Mutating a nanobody against a winged helix-turn-helix regulator

The target, a winged helix-turn-helix transcriptional regulator from Actinomycetes, has this sequence: MHSDQQICRTSQDAIEFIGRRWVGVVLIAGYLGASRFSEYRRFSAGISDRVLAQRLRELEQHGLIERTVVPTMPVQISYAPTPRGRSLVQALQPLVDWWHELPTPLTDAPTTPRESADTAGTGPRRS

The starting binder is a nanobody (VHH) of 121 residues: QVQLVESGGRLVQTGGSLRLSCAASGDTSSILQMGWFRQAPGKEREFVAAINFIMYYPYYADSVAGRFTISRDNAKNTVALQMNSLKPEDTAIYYCAAGLGEESIYEFAYWGQGTQVTVSS

Here is the predicted structure of the unmutated complex.
């Protein structure tokens, strides 16, 4: 079997999935306790409602987020990670920890993890 | 148990910048998130920004996104709020808050006394 090319493409598929815009952010928001649409939007400043709804639907289709109708007055829609979705976010924890502990680079060039489309000049920051 | 002390509030001009700081002391090992709320005269207290200590994930109210940046210094149990492009509407008392639980990202159990920010036209 041609394992090394297939392994690279399999790893590339995983990286490309989690690296799609807003996918990781929405999963992390759910992992941290967001449930209503507005709570997810708060985590995802700059996302349009249309794009957020699309990401939630895609994640539901992948079995990573579960959409639930809560029978209250008025009726509420809840989005929560599935056990598989929580497991995926937990698998990211070592990468998040590794990045957080990275030494501050000696550079004049900005680097930023995420920036809103209408952001007014807060460049990248070192932690 | 947990004490929060804000600093850095002052008078600034429209378009200016200001950095607030909040230091946590006491039993800080149980803190899972810290953030900032504000209250303008005659208005209810509103969320500004918070950072989660589990995923190191900052998040913001829509009204300040792109202008404000929250950050954490793990070595000092300190969070900071960098406020750029300030507007008169940002005038408020800014409160530091800390949360202990993982079940709701909006539960903040400890509060500072507040620091006044005034943005003049």
């Amino acid at each position: 079997m041609h394992s090394d090319q297939q392994i690279c493409r399999t790893s590339q598929d995983a990286i490309e999935f989690i690296g799609r815009r807003w996918v990781g952010v929405v999963l992390i928001a759910g992992y941290l306790g967001a449930s209503r649409f507005s709570e997810y939007r708060r985590f995802s400043a700059g996302i349009s409602d249309r794009v957020l709804a699309q990401r939630l639907r895609e994640l539901e289709q992948h079995g990573l987020i579960e959409r639930t109708v809560v029978p209250t007055m008025p009726v509420q829609i809840s989005y929560a990670p599935t056990p598989r979705g929580r497991s995926l976010v937990q698998a990211l924890q070592p990468l998040v920890d590794w990045w957080h502990e990275l030494p501050t680079p000696l550079t004049d060039a900005p680097t930023t993890p995420r920036e809103s489309a209408d952001t007014a000049g807060t460049g990248p920051r070192r932690s | 148990q947990v004490q929060l002390v804000e600093s850095g509030g002052r008078l600034v001009q429209t378009g200016g910048s200001l950095r607030l700081s909040c230091a946590a002391s006491g039993d800080t090992s149980s803190i899972l998130q810290m953030g900032w709320f504000r209250q303008a005269p005659g208005k209810e207290r509103e969320f500004v920004a918070a950072i989660n200590f589990i995923m190191y994930y900052p998040y913001y109210a829509d009204s300040v996104a792109g202008r404000f940046t929250i950050s954490r210094d793990n070595a000092k149990n300190t969070v900071a709020l960098q406020m750029n492009s300030l507007k008169p509407e940002d005038t408020a008392i800014y409160y530091c808050a800390a949360g202990l639980g993982e079940e709701s990202i909006y539960e903040f159990a400890y509060w500072g006394q507040g620091t006044q920010v005034t943005v003049s036209s």

The site is mostly helical. It spans target residues from Val25 to Phe43, including a loop at Gly33 and Ala34, and a second stretch from Arg86 to His100. Numbering runs sequentially along each chain and follows no antibody scheme.

All structures and outcomes here are computed predictions, and none comes from an experiment. Each step mutates the best design so far, called the parent, and is compared with it. Mutations always refer to the binder.

1. Y56I/Y57F/Y59H changes three tyrosines in CDR2. The starting design has no reliable docked position, so their contacts are unknown. The predicted effect on binding is a reduction, and the parent stays. The variant cannot be placed reliably either, which leaves no contacts to explain the drop.

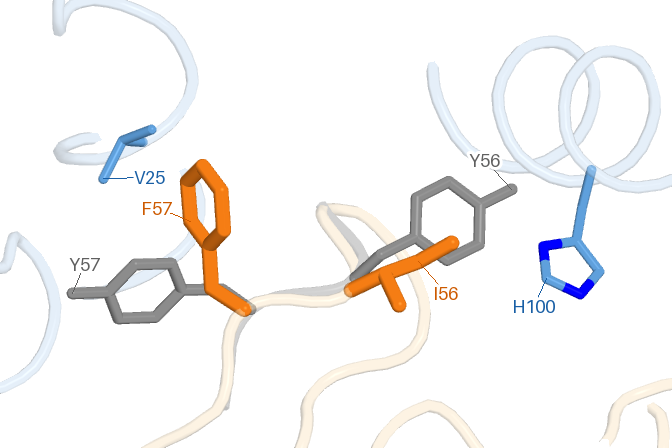
Y56I and Y57F near target Val25 and His100, with the designs overlaid, old side chains in gray, new ones in orange and target residues in blue. These views use one predicted model apiece and draw its polar contacts as dashes; the text goes by what most predictions agree on, which may be fewer bonds.

2. Y56R/Y59I/Y106F replaces two CDR2 tyrosines and one in CDR3, again with no known contacts. The computed binding call is essentially no change, and the mutations are set aside. This variant does dock, with Arg56 against target His100, Ile59 against Phe43, and Phe106 against Glu39 and Arg42. A plausible pose alone evidently does not make a better design.

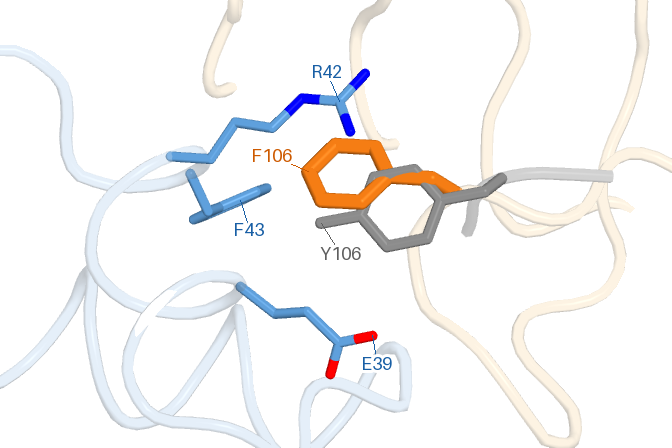
Y106F beside target Glu39, Arg42 and Phe43.

3. Y56R now comes alone, swapping the same unplaced aromatic ring for a flexible, positive side chain. Under Y56R, predicted affinity holds steady, and the parent is kept. No dependable pose emerges, which suggests that the docking in step 2 needed at least one of the other mutations.

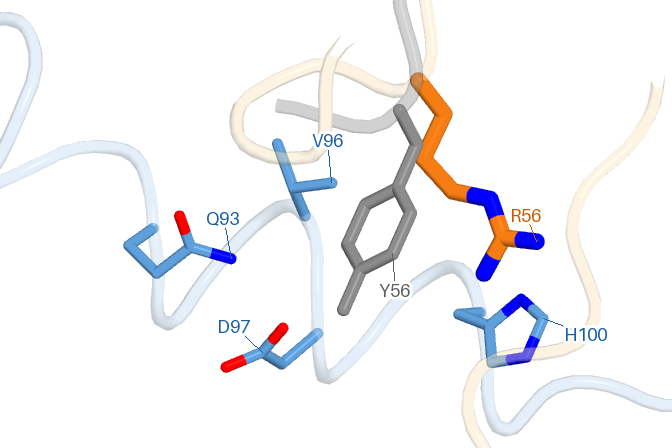
Y56R near target Gln93, Val96, Asp97 and His100.

4. M55F/S104R/Y106F changes one CDR2 and two CDR3 residues, none with an established contact. With this trio, modelled binding rises, and the variant becomes the parent. Phe55 nestles among target Ile28, Tyr31, Leu32, Val89 and Gln93, a largely nonpolar patch that should suit a rigid ring. Phe106 again meets Glu39 and Arg42, while Arg104 only grazes Leu32. Phe55 makes an appealing explanation, but its share cannot be separated from the others.

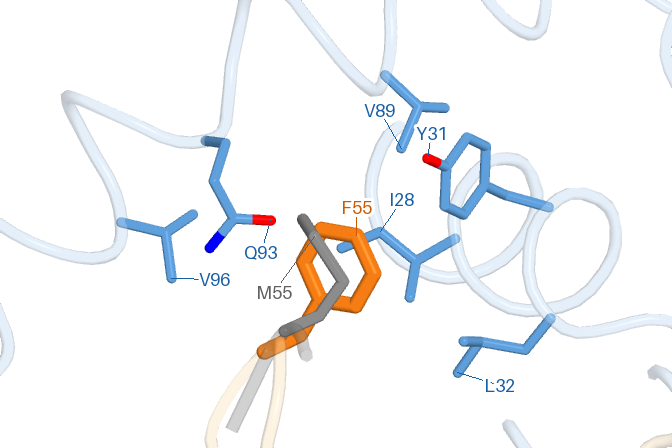
M55F among target Ile28, Tyr31, Leu32, Val89, Gln93 and Val96.

5. N52W/F106H alters Asn52 in CDR2, which rests on target Leu32, and Phe106, which lies against Glu39 and Arg42. The pair seems to diminish predicted affinity sharply and is discarded. The binder no longer docks convincingly. Tryptophan may be too bulky beside Leu32, or the smaller, more polar histidine may pack poorly where phenylalanine sat.

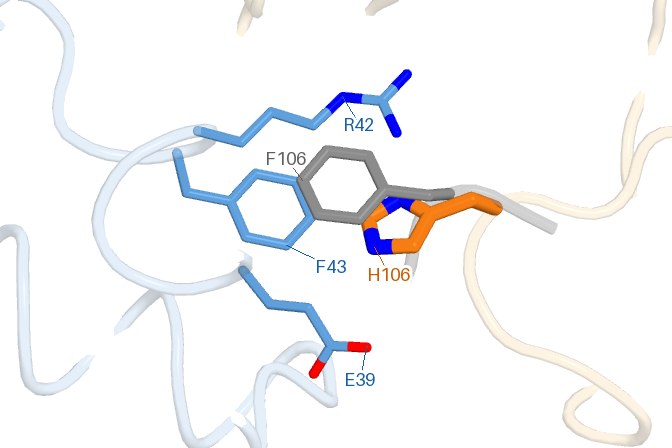
F106H with target Glu39, Arg42 and Phe43.

6. F55Y/Y56L/F106E changes three aromatics. Phe55 occupies the patch around target Leu32, Tyr56 packs against Val96 and His100 and hydrogen bonds to Asp97, and Phe106 meets Glu39 and Arg42. The computed effect on binding is a large reduction, so the parent stands. No trustworthy pose remains. Each mutation could contribute: Tyr55 brings a hydroxyl into nonpolar surroundings, Leu56 has no side-chain group to bond with Asp97, and Glu106 puts a negative charge near Glu39.

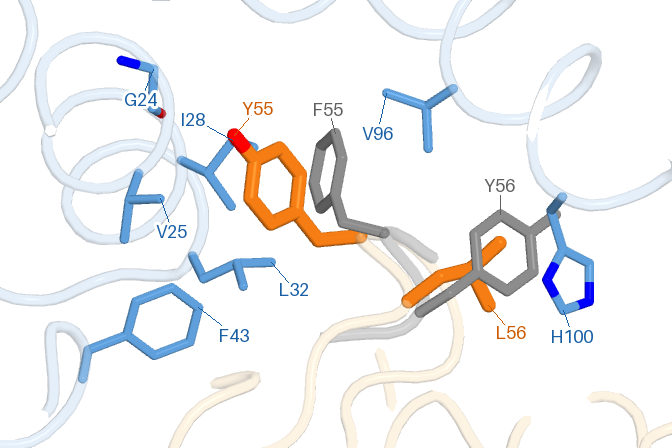
F55Y and Y56L, overlaid on the parent, near target Ile28, Leu32, Val96 and His100.

7. I54V/Y57K acts on CDR2. Ile54 hydrogen bonds through its backbone to target Gln93, while Tyr57 packs on Val25 and Phe43 and hydrogen bonds to the Phe43 backbone. The predicted binding call is a heavy loss, and neither mutation is kept. The docking becomes uncertain. Valine could still make a backbone bond, so the likelier cause is lysine's charge on a hydrophobic surface.

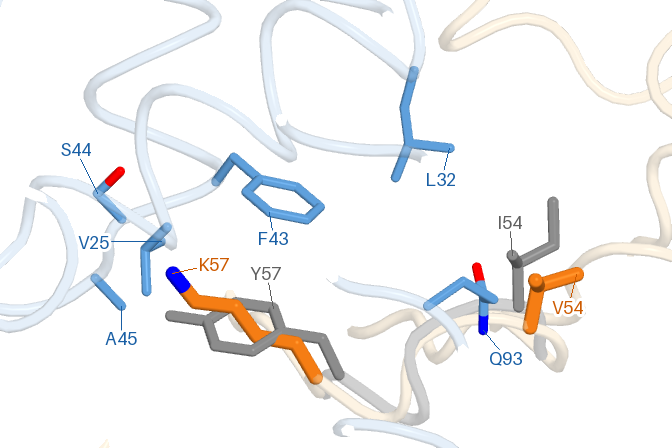
I54V and Y57K, overlaid on the parent, near target Val25, Leu32, Phe43 and Gln93.

8. I54R changes only Ile54, whose one contact is that backbone bond to target Gln93. Under I54R, expected affinity goes up, giving a new parent. Arg54 keeps the backbone bond and adds a side-chain hydrogen bond to Gln93, and binder Tyr59 gains contact with target Arg42. A long, polar side chain probably helps by engaging an amide that isoleucine's side chain cannot bond with.

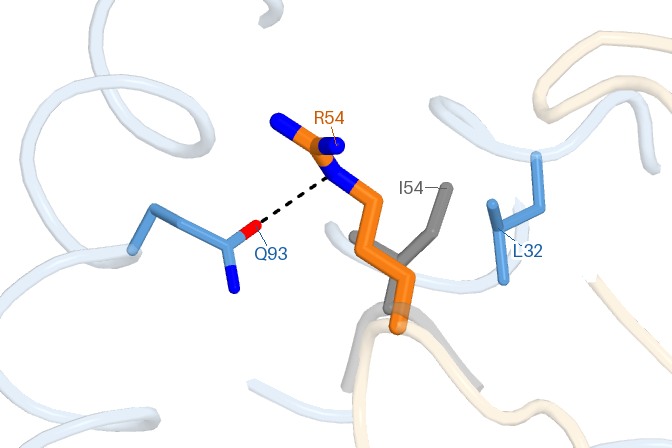
I54R beside target Leu32 and Gln93.

9. E103R reverses the charge of a CDR3 residue that only brushes target Gly33. With this mutation, modelled binding drops steeply, and the parent is retained. The variant has no credible pose. So faint a contact does not explain the result, although repulsion from nearby target Arg86 might.

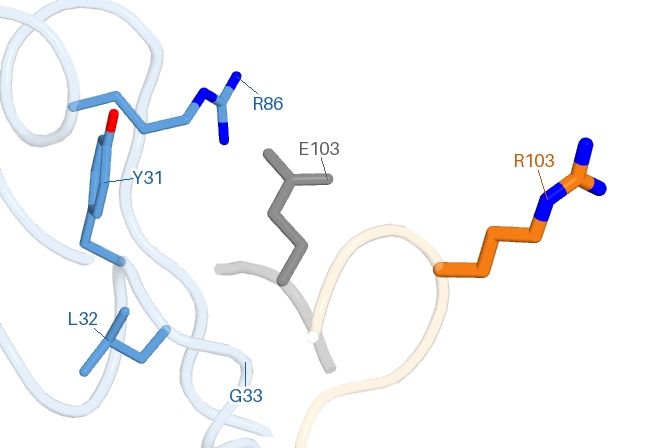
E103R, overlaid on the parent, near target Tyr31, Leu32, Gly33 and Arg86.

10. N52M/Y57E replaces Asn52, on target Leu32, and Tyr57, on Val25 and Phe43. The pair seems to diminish computed affinity and is not carried forward. Met52 reaches Leu32 and Phe43, and Glu57 lies against Ile28 and Phe43, but the binder shifts. Framework Phe47 leaves target Arg42, Arg54 loses its backbone bond to Gln93, and Phe55 slips off Leu32. A charge at 57 is again a plausible cause, though Met52 may contribute.

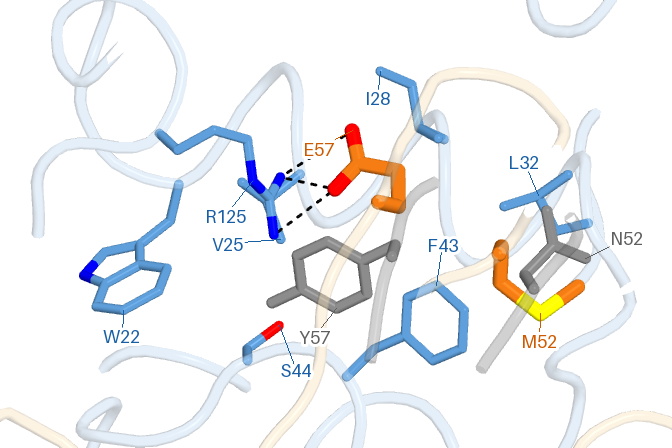
N52M and Y57E near target Val25, Ile28, Leu32 and Phe43.

11. R54K/I105F/F106V touches both loops. Arg54 bonds to target Gln93. Ile105 packs on Leu32, Gly33 and Phe43 and shares a backbone hydrogen bond with Leu32, and Phe106 covers Ala34, Glu39 and Arg42. The predicted effect on binding is a reduction, so the parent stays. Lys54 remains engaged with Gln93 and bonds to Tyr31. Phe105, however, keeps only Phe43, and Val106 makes no lasting contact. The damage probably lies in CDR3, with too much bulk at 105, too little reach at 106, or both.

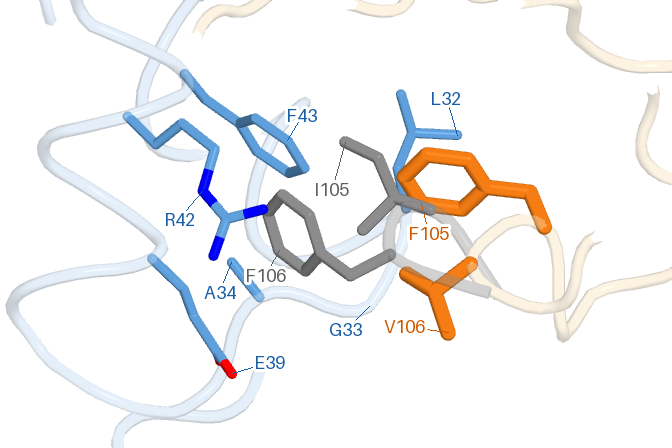
I105F and F106V near target Leu32, Gly33, Ala34, Glu39, Arg42 and Phe43.

12. Y57F/E103Q removes the hydroxyl from Tyr57, which bonds to the backbone of target Phe43, and the charge from Glu103, at the edge of Gly33. The modelled binding call is a loss, and both are dropped. Phe57 still packs on Val25 and Phe43 but lacks the hydrogen bond, and Gln103 has no stable partner. The pose moves, breaking a salt bridge between framework Asp62 and target Arg41. Either mutation could be responsible.

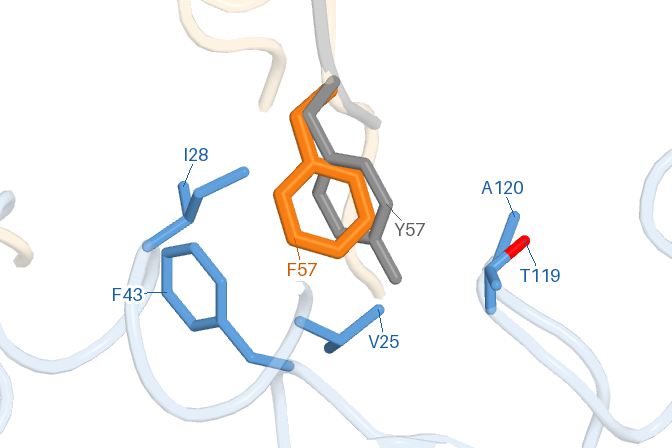
Y57F, with the designs overlaid, beside target Val25, Ile28 and Phe43.

13. Y57R changes only the tyrosine lying on target Val25 and Phe43. Under Y57R, predicted affinity goes down a long way, and the parent is unchanged. No reliable pose is found. This isolates what the lysine and glutamate variants suggested: a charged side chain suits this position poorly, presumably because its nonpolar neighbors offer nothing to replace lost water.

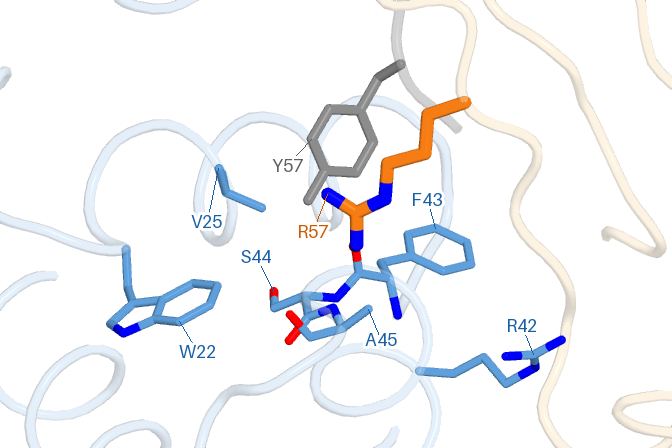
Y57R near target Trp22, Val25, Arg42 and Phe43.

14. Y57I/P58G replaces the same tyrosine along with Pro58, which has no persistent target contact. With this pair, computed binding rises, and the variant becomes the parent. Ile57 packs against target Val25, Ile28 and Phe43, Gly58 skims Arg42 and Phe43, and framework Tyr60 gains a backbone-to-backbone hydrogen bond with Arg42. The hydroxyl at 57 is therefore dispensable in this setting. Isoleucine may fit the hydrophobic surface well while glycine lets the chain settle closer, but neither is tested alone.

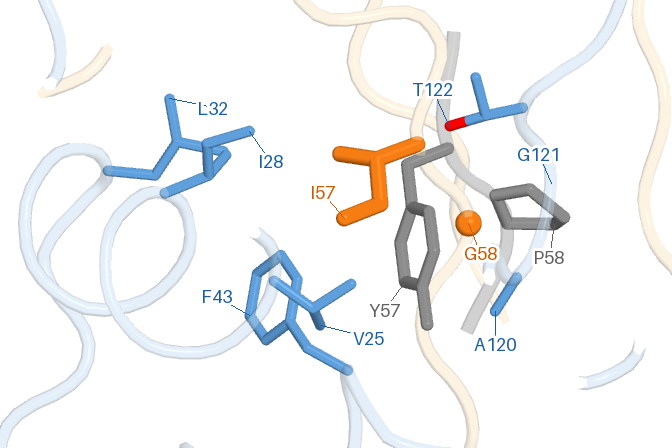
Y57I and P58G near target Val25, Ile28, Leu32 and Phe43.

15. I105L rearranges the branching of a side chain that now packs on target Leu32, Gly33, Ala34 and Phe43. The mutation seems to leave predicted affinity intact, and the parent keeps isoleucine. Leu105 touches the same four residues despite a shift in pose, so branching apparently matters little at this size.

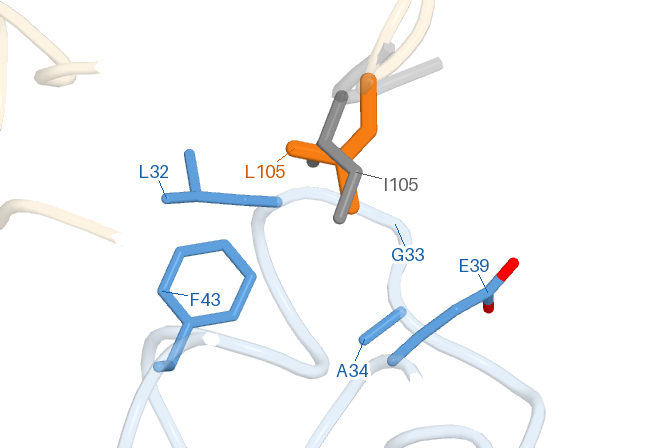
I105L beside target Leu32, Gly33, Ala34 and Phe43.

16. I105A trims the same isoleucine, with the same four neighbors, to a methyl group. The modelled effect on binding is an improvement, and this variant takes over as parent. Ala105 packs only on target Leu32 and Phe43, but the pose adjusts and the backbones of both Ala105 and Arg104 hydrogen bond to the Leu32 backbone. Glu103 forms a salt bridge with target Arg86, and Arg54 packs against Gln93. The smaller side chain probably lets CDR3 draw closer. The salt bridge also offers a possible reason why the variants lacking Glu103 fared badly.

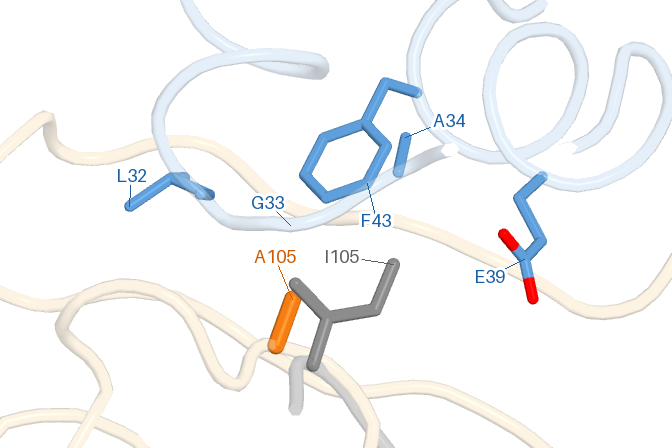
I105A beside target Leu32, Gly33, Ala34 and Phe43.

17. Y59I replaces the CDR2 ring that rests on target Arg42 and Phe43. The predicted binding call is a severe loss, and tyrosine stays. Ile59 touches both residues, yet the binder moves. Tyr56 loses its bond to target Asp97, Glu103 its bridge to Arg86, and Arg104 its backbone bond to Leu32. The flat ring may brace this particular pose. That could be why the same mutation showed no net cost within the trio of step 2, where the parent had no settled pose to disturb.

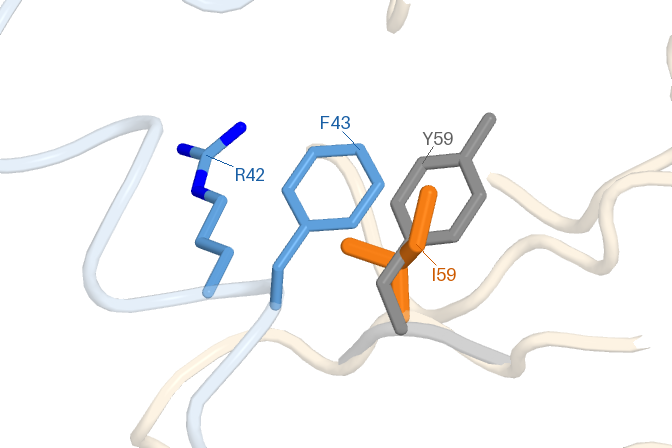
Y59I, with the designs overlaid, beside target Arg42 and Phe43.

The best design is the one from step 16, carrying I54R/M55F/Y57I/P58G/S104R/I105A/Y106F. It is predicted to bind far better than the start, with a confidently modelled interface.

Its sequence is: QVQLVESGGRLVQTGGSLRLSCAASGDTSSILQMGWFRQAPGKEREFVAAINFRFYIGYYADSVAGRFTISRDNAKNTVALQMNSLKPEDTAIYYCAAGLGEERAFEFAYWGQGTQVTVSS

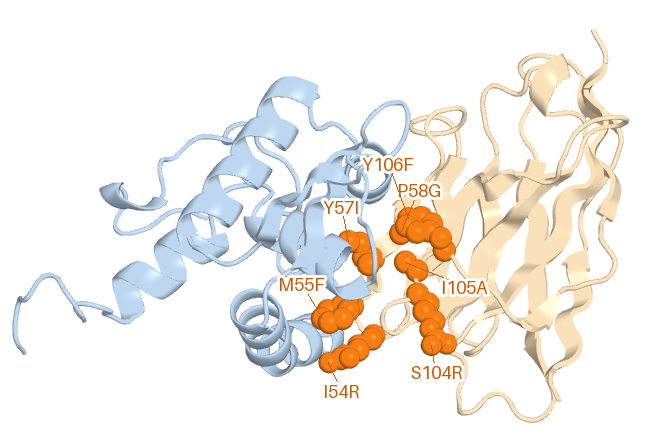
The whole final complex, with the target in pale blue, the binder in pale orange and the side chains that differ from the start as orange spheres.

For this target, the predictions favor a hydrophobic center supplied mainly by CDR2. Binder Phe55 fills the patch formed by target Ile28, Tyr31, Leu32, Val89 and Val96, while Ile57, next to a flexible Gly58, covers Ile28 and Phe43. Aromatic rings suit the flanks, with Tyr59 on Arg42 and Phe43, Phe106 on Glu39, Arg42 and Phe43, and Tyr56 on Val96 and His100, bonded to Asp97.

Around that center, the favored designs have a long hydrogen bond donor at 54 for target Gln93 and Tyr31, and acidic residues at 103 and 62 for Arg86 and Arg41. A small side chain at 105 appears to let the CDR3 backbone pair with Leu32, while the Tyr60 backbone pairs with Arg42.

The predictions argue most clearly against arginine at 57 or 103 and against isoleucine in place of the ring at 59. Other charges at 57, larger residues at 52, a ring at 105 and replacements for Phe55 or Phe106 also look unfavorable, though these appear only alongside other mutations.